The target is a ChaB family protein from an unclassified Massilia, and the sequence used here may be a single domain of it. Its binding site is mostly helical, and the binder is a nanobody (VHH) of 122 residues.

Target sequence: MPYRSISELPPKVRASLPQYAHETYQQVFNEAWDQYADRGEAREQSAHLLAWKTAVKRKYRKNEETGDWEPAG

Starting nanobody: QVQLVESGGGSVQPGESLRLSCQASGRDFFDYSMAWYRQAPGKQRELVARIDMLDSTKYGDSAWGRFTISRDNTRNTVYLQMTSLNVEDTAVYYCNGRLVILGPNPYVIDYWGRGTQVTVSS

In silico complex, binder last:
């Protein structure tokens, strides 16, 4: 489910990531959640994993032409 | 991929406690959603507890406040603390590791341990 504010983020995200990464996490999660609407049991886990890797490791970026998330290299 | 090895099973009397452990080998343990399932003779395998990468937990009906799942990412281990055991809890308990493969169409891969027997009898 999408997060309406940073205060709704999971406690581990808020405790483990610096404040400047919370907005990135929220944005990436919400976009991935919407994109993965038909992925069933993979939906939530995929959105969290992508948001975490983007906010912490900067490992993924959204391809604006395809709308897909790709390794950022 | 991950290999999962359960331990801590055994025979106990009703009312007693057991702690199951599942040791994972492989890379990226943090990325996995970890779970315990169980299967009693003649019954379908059922979810007991799941803990995701952010420590969020979900419990099956059979656990209802008696069992606690936890994970230790520094030891690549997931635990199931079982209390107030009764005969209905007799089953083989399986560790599960679920990994999503990211891409245009994400999907899950489930990895399973071989199981550990828990027997509750007077």
């Amino acid at each position: 489910m999408p997060y309406r504010s940073i205060s709704e983020l999971p406690p581990k995200v808020r405790a483990s990531l610096p404040q400047y990464a919370h907005e990135t996490y929220q944005q990436v999660f919400n976009e991935a959640w919407d994109q993965y609407a038909d992925r069933g049991e993979a939906r939530e886990q995929s959105a969290h994993l992508l948001a975490w890797k983007t906010a912490v490791k900067r490992k993924y970026r959204k391809n604006e032409e395809t709308g897909d998330w790709e390794p950022a290299g | 991929q991950v290999q999962l090895v359960e331990s801590g099973g055994g025979s106990v009397q009703p009312g007693e406690s057991l702690r199951l452990s599942c040791q994972a080998s492989g890379r990226d343990f943090f990325d996995y959603s970890m779970a315990w399932y169980r299967q009693a003779p003649g019954k379908q395998r059922e979810l007991v507890a799941r803990i995701d990468m952010l420590d969020s937990t979900k419990y099956g009906d059979s656990a209802w406040g008696r069992f606690t799942i936890s994970r230790d990412n520094t030891r690549n281990t997931v635990y199931l603390q079982m209390t107030s055991l009764n005969v209905e809890d007799t089953a083989v308990y399986y560790c599960n590791g679920r990994l999503v493969i990211l891409g245009p169409n994400p999907y899950v891969i489930d990895y399973w341990g071989r199981g550990t027997q828990v027997t509750v009898s007077s």

Numbering runs sequentially along each chain and follows no antibody scheme. The site centers on the target's Q45, S46, H48, L49, L50 and W52, with charges nearby at K12, R39, E41 and K53. All structures and outcomes are computed rather than measured, with each effect judged by comparing the scores of predicted interfaces. Each design is built on and compared with the reference, the best design so far, which is initially the starting nanobody.

The first design combines F30Y, L54I and V108S. The binder's F30 in CDR1 rests on the target's W52, L54 in CDR2 sits among P10, V13, H48 and W52, and V108 in CDR3 meets E41 and A42. The result is inferior by the score. It has no reliable modelled placement, so contacts cannot show which substitution is responsible.

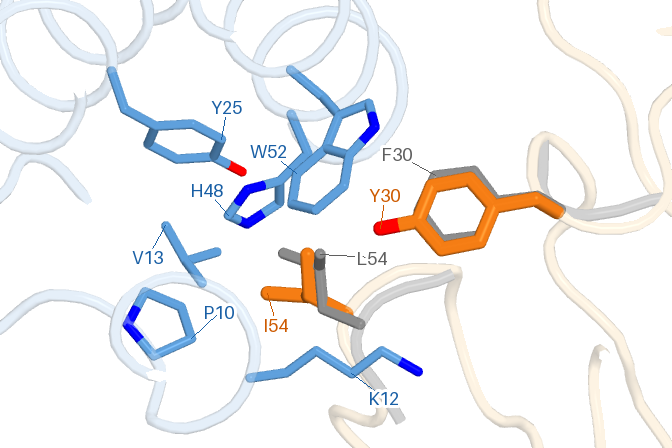
L54I and F30Y near target P10, V13, H48 and W52, with old side chains gray, new ones orange and target residues blue. Dashes in these pictures mark polar contacts in a single prediction; the text counts only contacts that most of the models share.

Next come D31S and V100F. D31 forms a salt bridge with the target's K53, touches L49 and makes a backbone hydrogen bond to Q45, while V100 in CDR3 lies against A42, Q45, S46 and L49. Predicted affinity decreases. The new geometry is uncertain, and the effects of removing a charge and adding a ring cannot be separated.

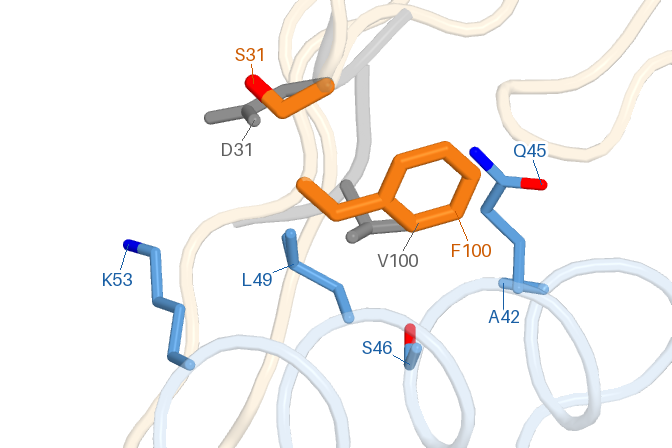
V100F and D31S beside target A42, Q45, S46, L49 and K53.

F30W, N105Q and V108Y enlarge three side chains. F30 touches the target's W52, N105 in CDR3 touches R39, and V108 touches E41 and A42. The calculation disfavors this set. With no dependable structure to inspect, the verdict applies only to the combination.

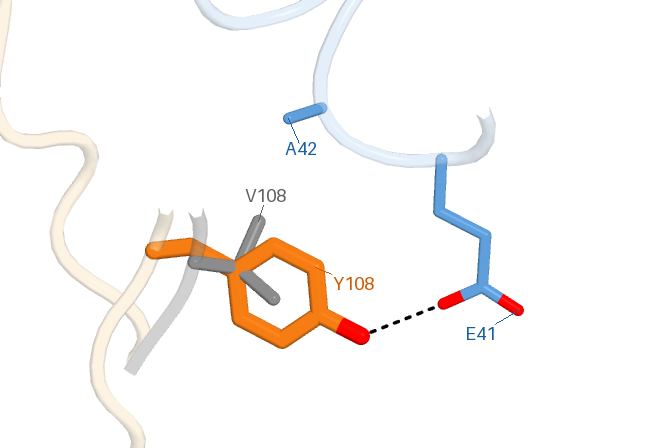
V108Y next to target E41 and A42.

L99F, L102Y and P106Y put three aromatic rings into CDR3. L99 only grazes the target's Q45, but L102 lies against S46, L49, L50 and Y60, and P106 against Y36, R39 and S46. This design is predicted to impair binding severely. Its placement is unresolved, though the rings may crowd the site, and replacing proline may loosen the loop.

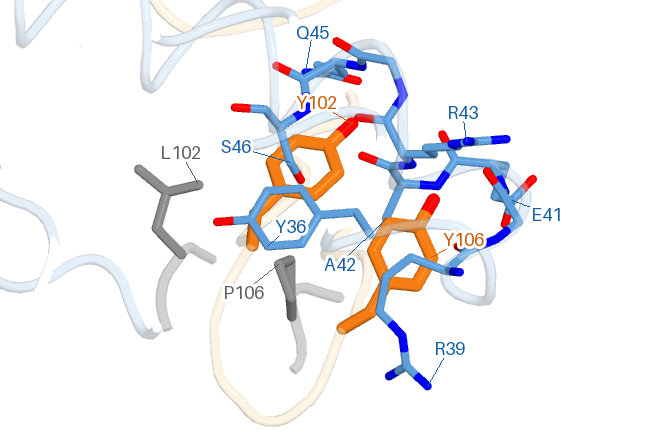
L102Y and P106Y, overlaid on the reference pose, near target Y36, R39, Q45 and S46.

In the design with S33N, L54D and G103Q, two positions are peripheral: S33 brushes the target's Q45, and G103 brushes Y36. L54 occupies the patch formed by P10, V13, H48 and W52. The design is far inferior by the score and yields no trustworthy complex. One plausible cause is the aspartate, since moving a charge out of water into largely nonpolar surroundings is costly.

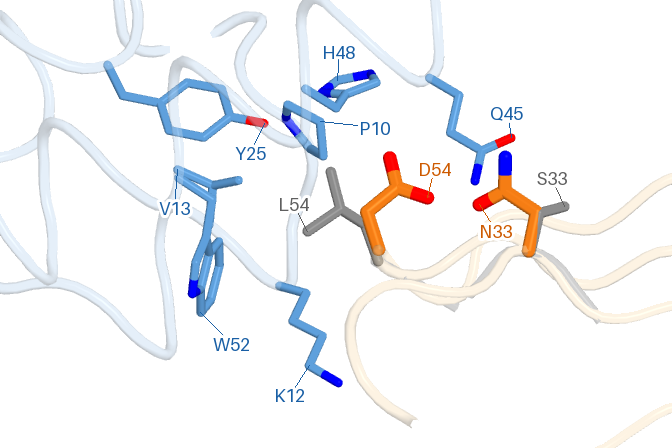
L54D and S33N, overlaid on the reference pose, with target P10, V13, Q45, H48 and W52.

D31S is now paired with V108Y. This changes the aspartate that contacts the target's Q45, L49 and K53 and the valine beside E41 and A42. The pair is predicted to be deleterious. Serine cannot keep the salt bridge, but the model is too uncertain to show whether that matters.

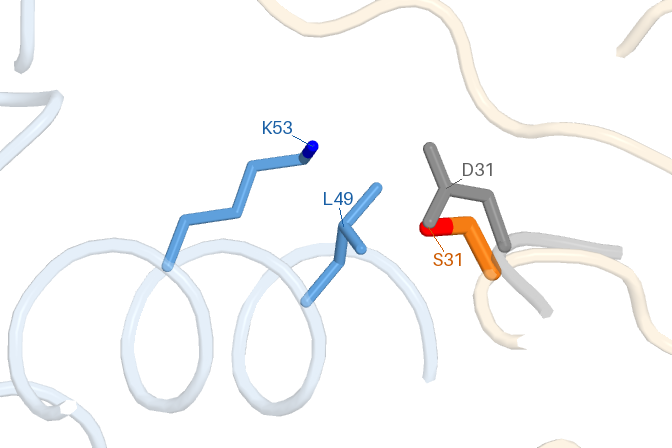
D31S with target L49 and K53.

L99V and P106Q alter the leucine that skims the target's Q45 and the proline seated against Y36, R39 and S46. Predicted affinity decreases sharply, and no clear binding geometry emerges. Both designs that replace P106 so far fare very poorly, suggesting that its rigid ring shapes CDR3. However, both also change L99, so either position could be responsible.

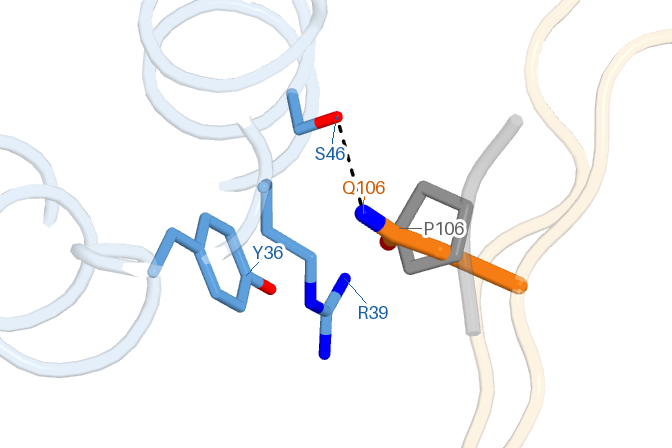
P106Q among target Y36, R39 and S46.

M53F is tried together with N105Q and V108Y. M53 in CDR2 lies across the target's H48, L49 and W52, while N105 meets R39 and V108 meets E41 and A42. The calculation favors this design, and it becomes the reference. All three positions keep those neighbors, F53 adds a backbone hydrogen bond to the target's K12, and Y108 adds a hydrogen bond to E41. The same two CDR3 substitutions were disfavored alongside F30W, so their partner matters. A flat phenyl ring may suit the surface around H48 and W52, although M53F is not tested alone.

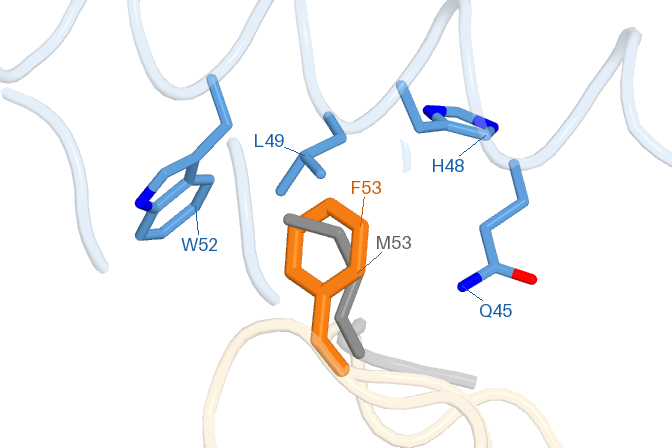
M53F against target Q45, H48, L49 and W52.

On this background come L54I, V100L and P104R. L54 fills its patch at the target's P10, V13, H48 and W52, V100 now touches Q45 and L49, and P104 in CDR3 touches D68. The combination is predicted to be strongly deleterious. I54 and L100 keep their neighbors, with I54 also reaching K12, but R104 finds no lasting partner, even in the acidic D68. New hydrogen bonds link binder S33 to target Q45 and, through backbone atoms, binder I101 and L102 to target R39. Meanwhile, the backbone hydrogen bonds from binder F53 to K12 and from binder R98 to Q45 disappear, and P106 leaves the target's Y36. The loops appear to shift, and new hydrogen bonds need not mean a better fit.

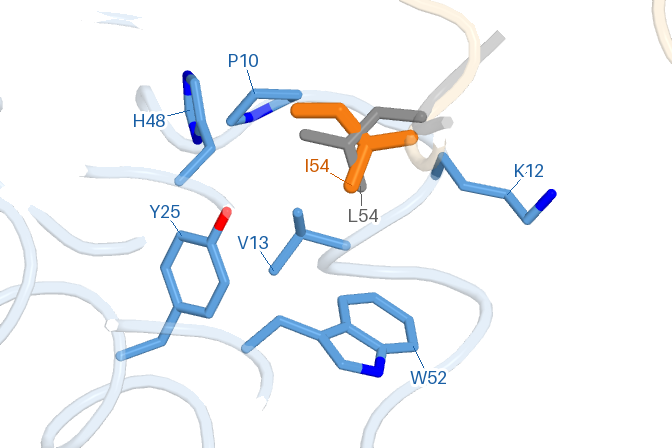
L54I surrounded by target P10, K12, V13, Y25, H48 and W52.

R98L, V100I and P104E all fall in CDR3. R98 has a salt bridge to the target's E41 and a backbone hydrogen bond to Q45, V100 contacts Q45 and L49, and P104 contacts D68. The calculation strongly disfavors the design and cannot place it reliably. Losing the charge pair with E41 and putting an acid near D68 are both plausible costs.

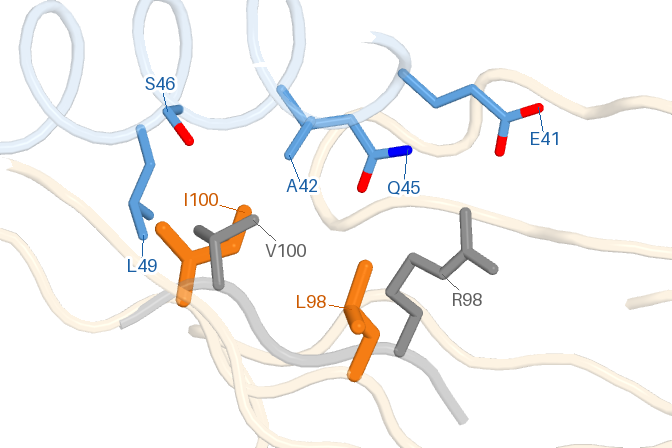
V100I and R98L near target E41, A42, Q45, S46 and L49.

S33H, L102W and G103V each add bulk. S33 and G103 lie at the fringes of the target's Q45 and Y36, respectively, while L102 nestles against S46, L49, L50 and Y60. A large decrease in affinity is predicted. The contacts are unresolved, but tryptophan may be too large here, or valine may forbid a backbone turn that glycine allows.

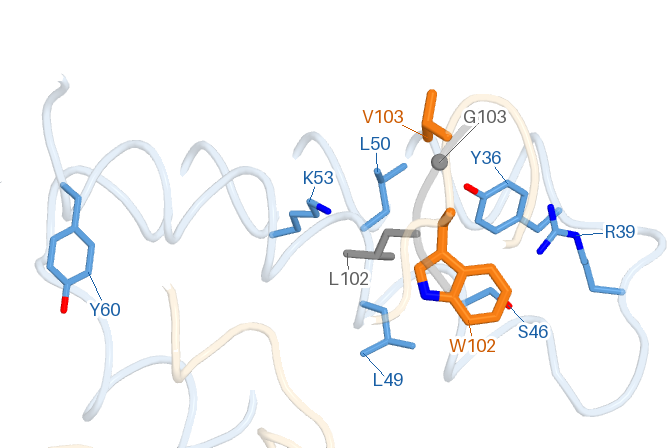
L102W and G103V with target Y36, R39, S46, L49, L50 and Y60.

Another design joins D52T to V100F. The binder's D52 in CDR2 has no consistent target partner, and V100 touches the target's Q45 and L49. This pair is predicted to improve binding and is carried into the reference. T52 now contacts Q45, and F100 covers A42 and Q45. Better coverage around Q45 may outweigh what is lost: the backbone hydrogen bond from R98 to Q45, and the contacts of L102 and P104 with the target's Y60 and D68. V100F was earlier disfavored with D31S, so its value may depend on context, or D52T may supply the gain.

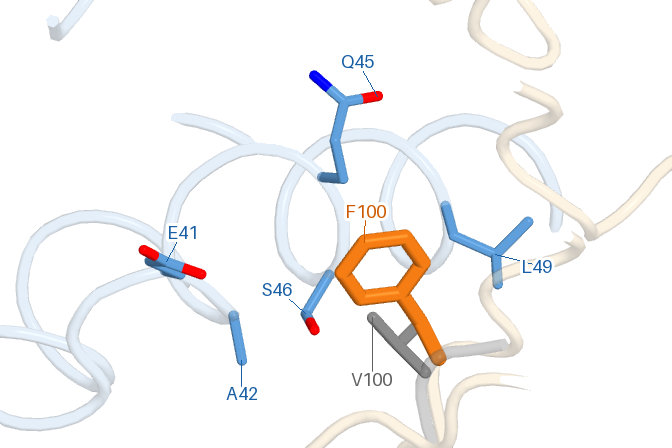
V100F beside target E41, A42, Q45, S46 and L49.

L102F and P104G follow. In the current reference, L102 touches the target's S46, L49 and L50, while P104 only brushes Q35 and Y36. By the score, the design is inferior. F102 leaves S46 and reaches K53 and Y60, and G104 has no stable contact. Backbone hydrogen bonds form from binder residues 101 to 103 to the target's R39, and from F102 to Y36, while F100 gains S46. However, Q105 and P106 both lose R39, and P106 also loses Y36. The loop seems to trade its seat around P106 for a less favorable arrangement.

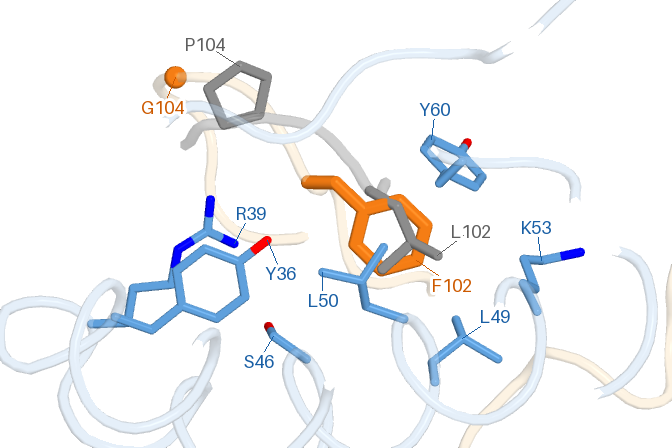
L102F and P104G, with the old binder overlaid on the new pose, near target Y36, R39, L49, L50, K53 and Y60.

F53K and L54Q make two neighboring CDR2 residues polar. F53 lies on the target's H48, L49 and W52, and L54 on P10, K12, V13, H48 and W52. Binding is predicted to be greatly impaired. No dependable complex results, but the loss of nonpolar packing is a likely reason, and the new lysine could also repel the target's K12.

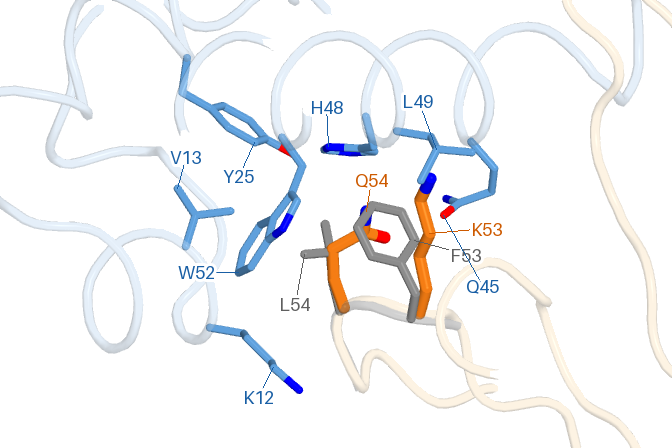
L54Q and F53K, overlaid on the reference pose, with target K12, V13, H48, L49 and W52.

D31E, D55R and Y108Q change three partners of charged target residues. D31 pairs with K53 and touches L49, D55 in CDR2 pairs with K12, and Y108 hydrogen-bonds to E41 and touches A42. This design is heavily disfavored by the calculation. Its geometry is uncertain, but the charge reversal at binder position 55 is a natural suspect, since it could turn attraction to K12 into repulsion.

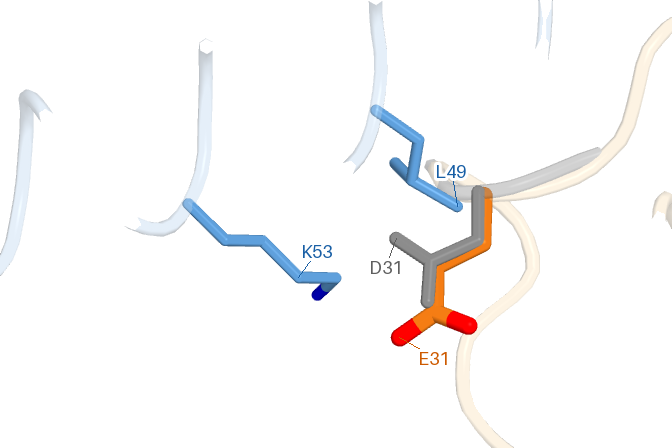
D31E, overlaid on the reference pose, beside target L49 and K53.

D31T, L54V and F100A involve all three loops. D31 contacts the target's L49 and K53, L54 contacts P10, K12, V13, H48 and W52, and F100 contacts A42 and Q45. Predicted affinity falls steeply. The model offers no firm placement, though the smaller valine and alanine may leave gaps in the interface.

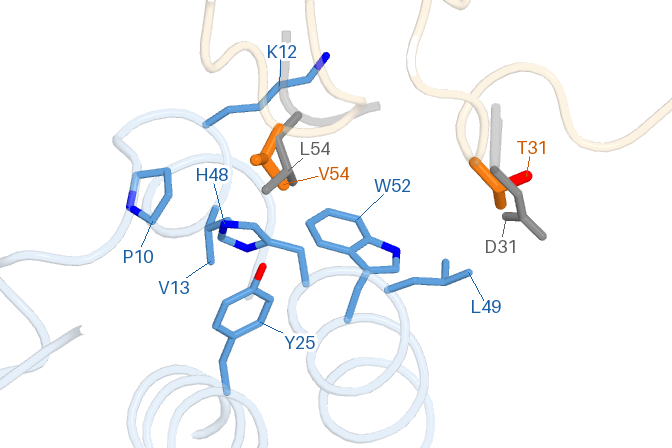
L54V and D31T near target P10, K12, V13, H48, L49 and W52.

F30W, D31S and S33T remodel CDR1. F30 touches the target's W52, D31 touches L49 and pairs with K53, and S33 has no persistent contact. The design is superior by the score and becomes the reference. W30 spreads across L49, W52 and K53, while S31 and T33 just graze L49 and Q45, respectively. Elsewhere, F100 gains the target's L49, and P106 adds a backbone hydrogen bond to R39. Broader packing by tryptophan may compensate for the lost salt bridge. F30W and D31S each appeared in disfavored designs, so perhaps the small serine makes room for the large ring, although S33T and the changed background could also contribute.

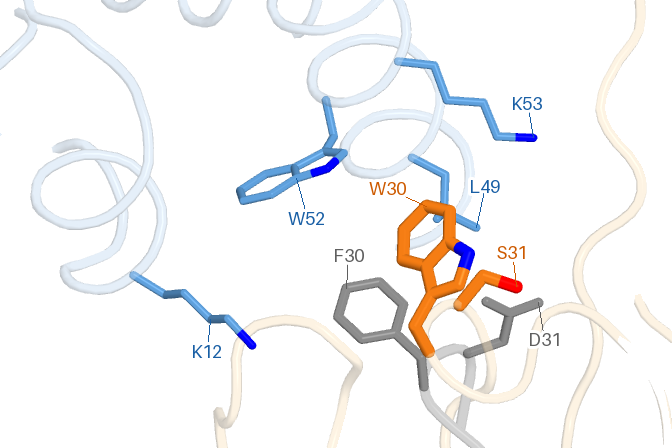
F30W and D31S with target K12, L49, W52 and K53.

This design is the best overall. It carries F30W, D31S, S33T, D52T, M53F, V100F, N105Q and V108Y, is far superior to the start by the score, and has a confidently predicted interface.

Final nanobody: QVQLVESGGGSVQPGESLRLSCQASGRDFWSYTMAWYRQAPGKQRELVARITFLDSTKYGDSAWGRFTISRDNTRNTVYLQMTSLNVEDTAVYYCNGRLFILGPQPYYIDYWGRGTQVTVSS

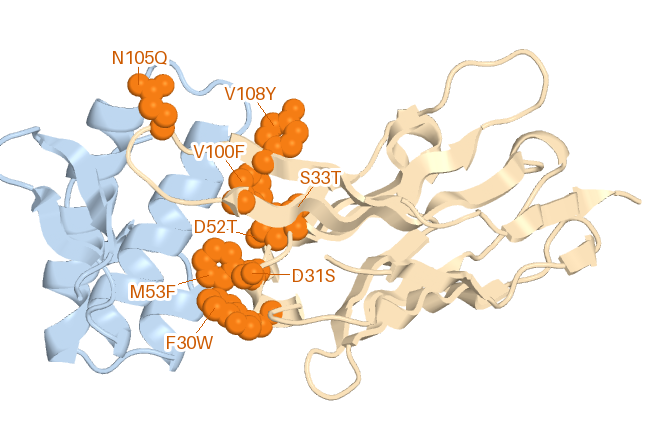
The whole final complex, with the target pale blue, the binder pale orange and side chains that differ from the start as orange spheres.

For this target, the predictions favor broad nonpolar coverage of the helical surface. Aromatic residues at binder positions 30, 53 and 100 all meet the target's L49, with the first two also on W52. Leucine at 54 fits the patch around the target's P10, V13, H48 and W52, leucine at 102 lies by L49, L50 and Y60, and proline at 106 sits against Y36 and R39.

Around this core, the favored design matches the target's charges, with an acid at binder position 55 for K12, and arginine at 98 and a hydrogen-bonding tyrosine at 108 for E41. It also has small polar residues at 31, 33 and 52, proline at 104 and glutamine at 105. A salt bridge to the target's K53 appears dispensable in this setting.

Because substitutions always came in groups, each preference is an inference. With that caution, the predictions argue against polar residues at binder positions 53 and 54, replacing L54 even with a close relative, aromatic rings at 102, removing the prolines at 104 and 106, and reversing the charge at 55 or removing it at 98.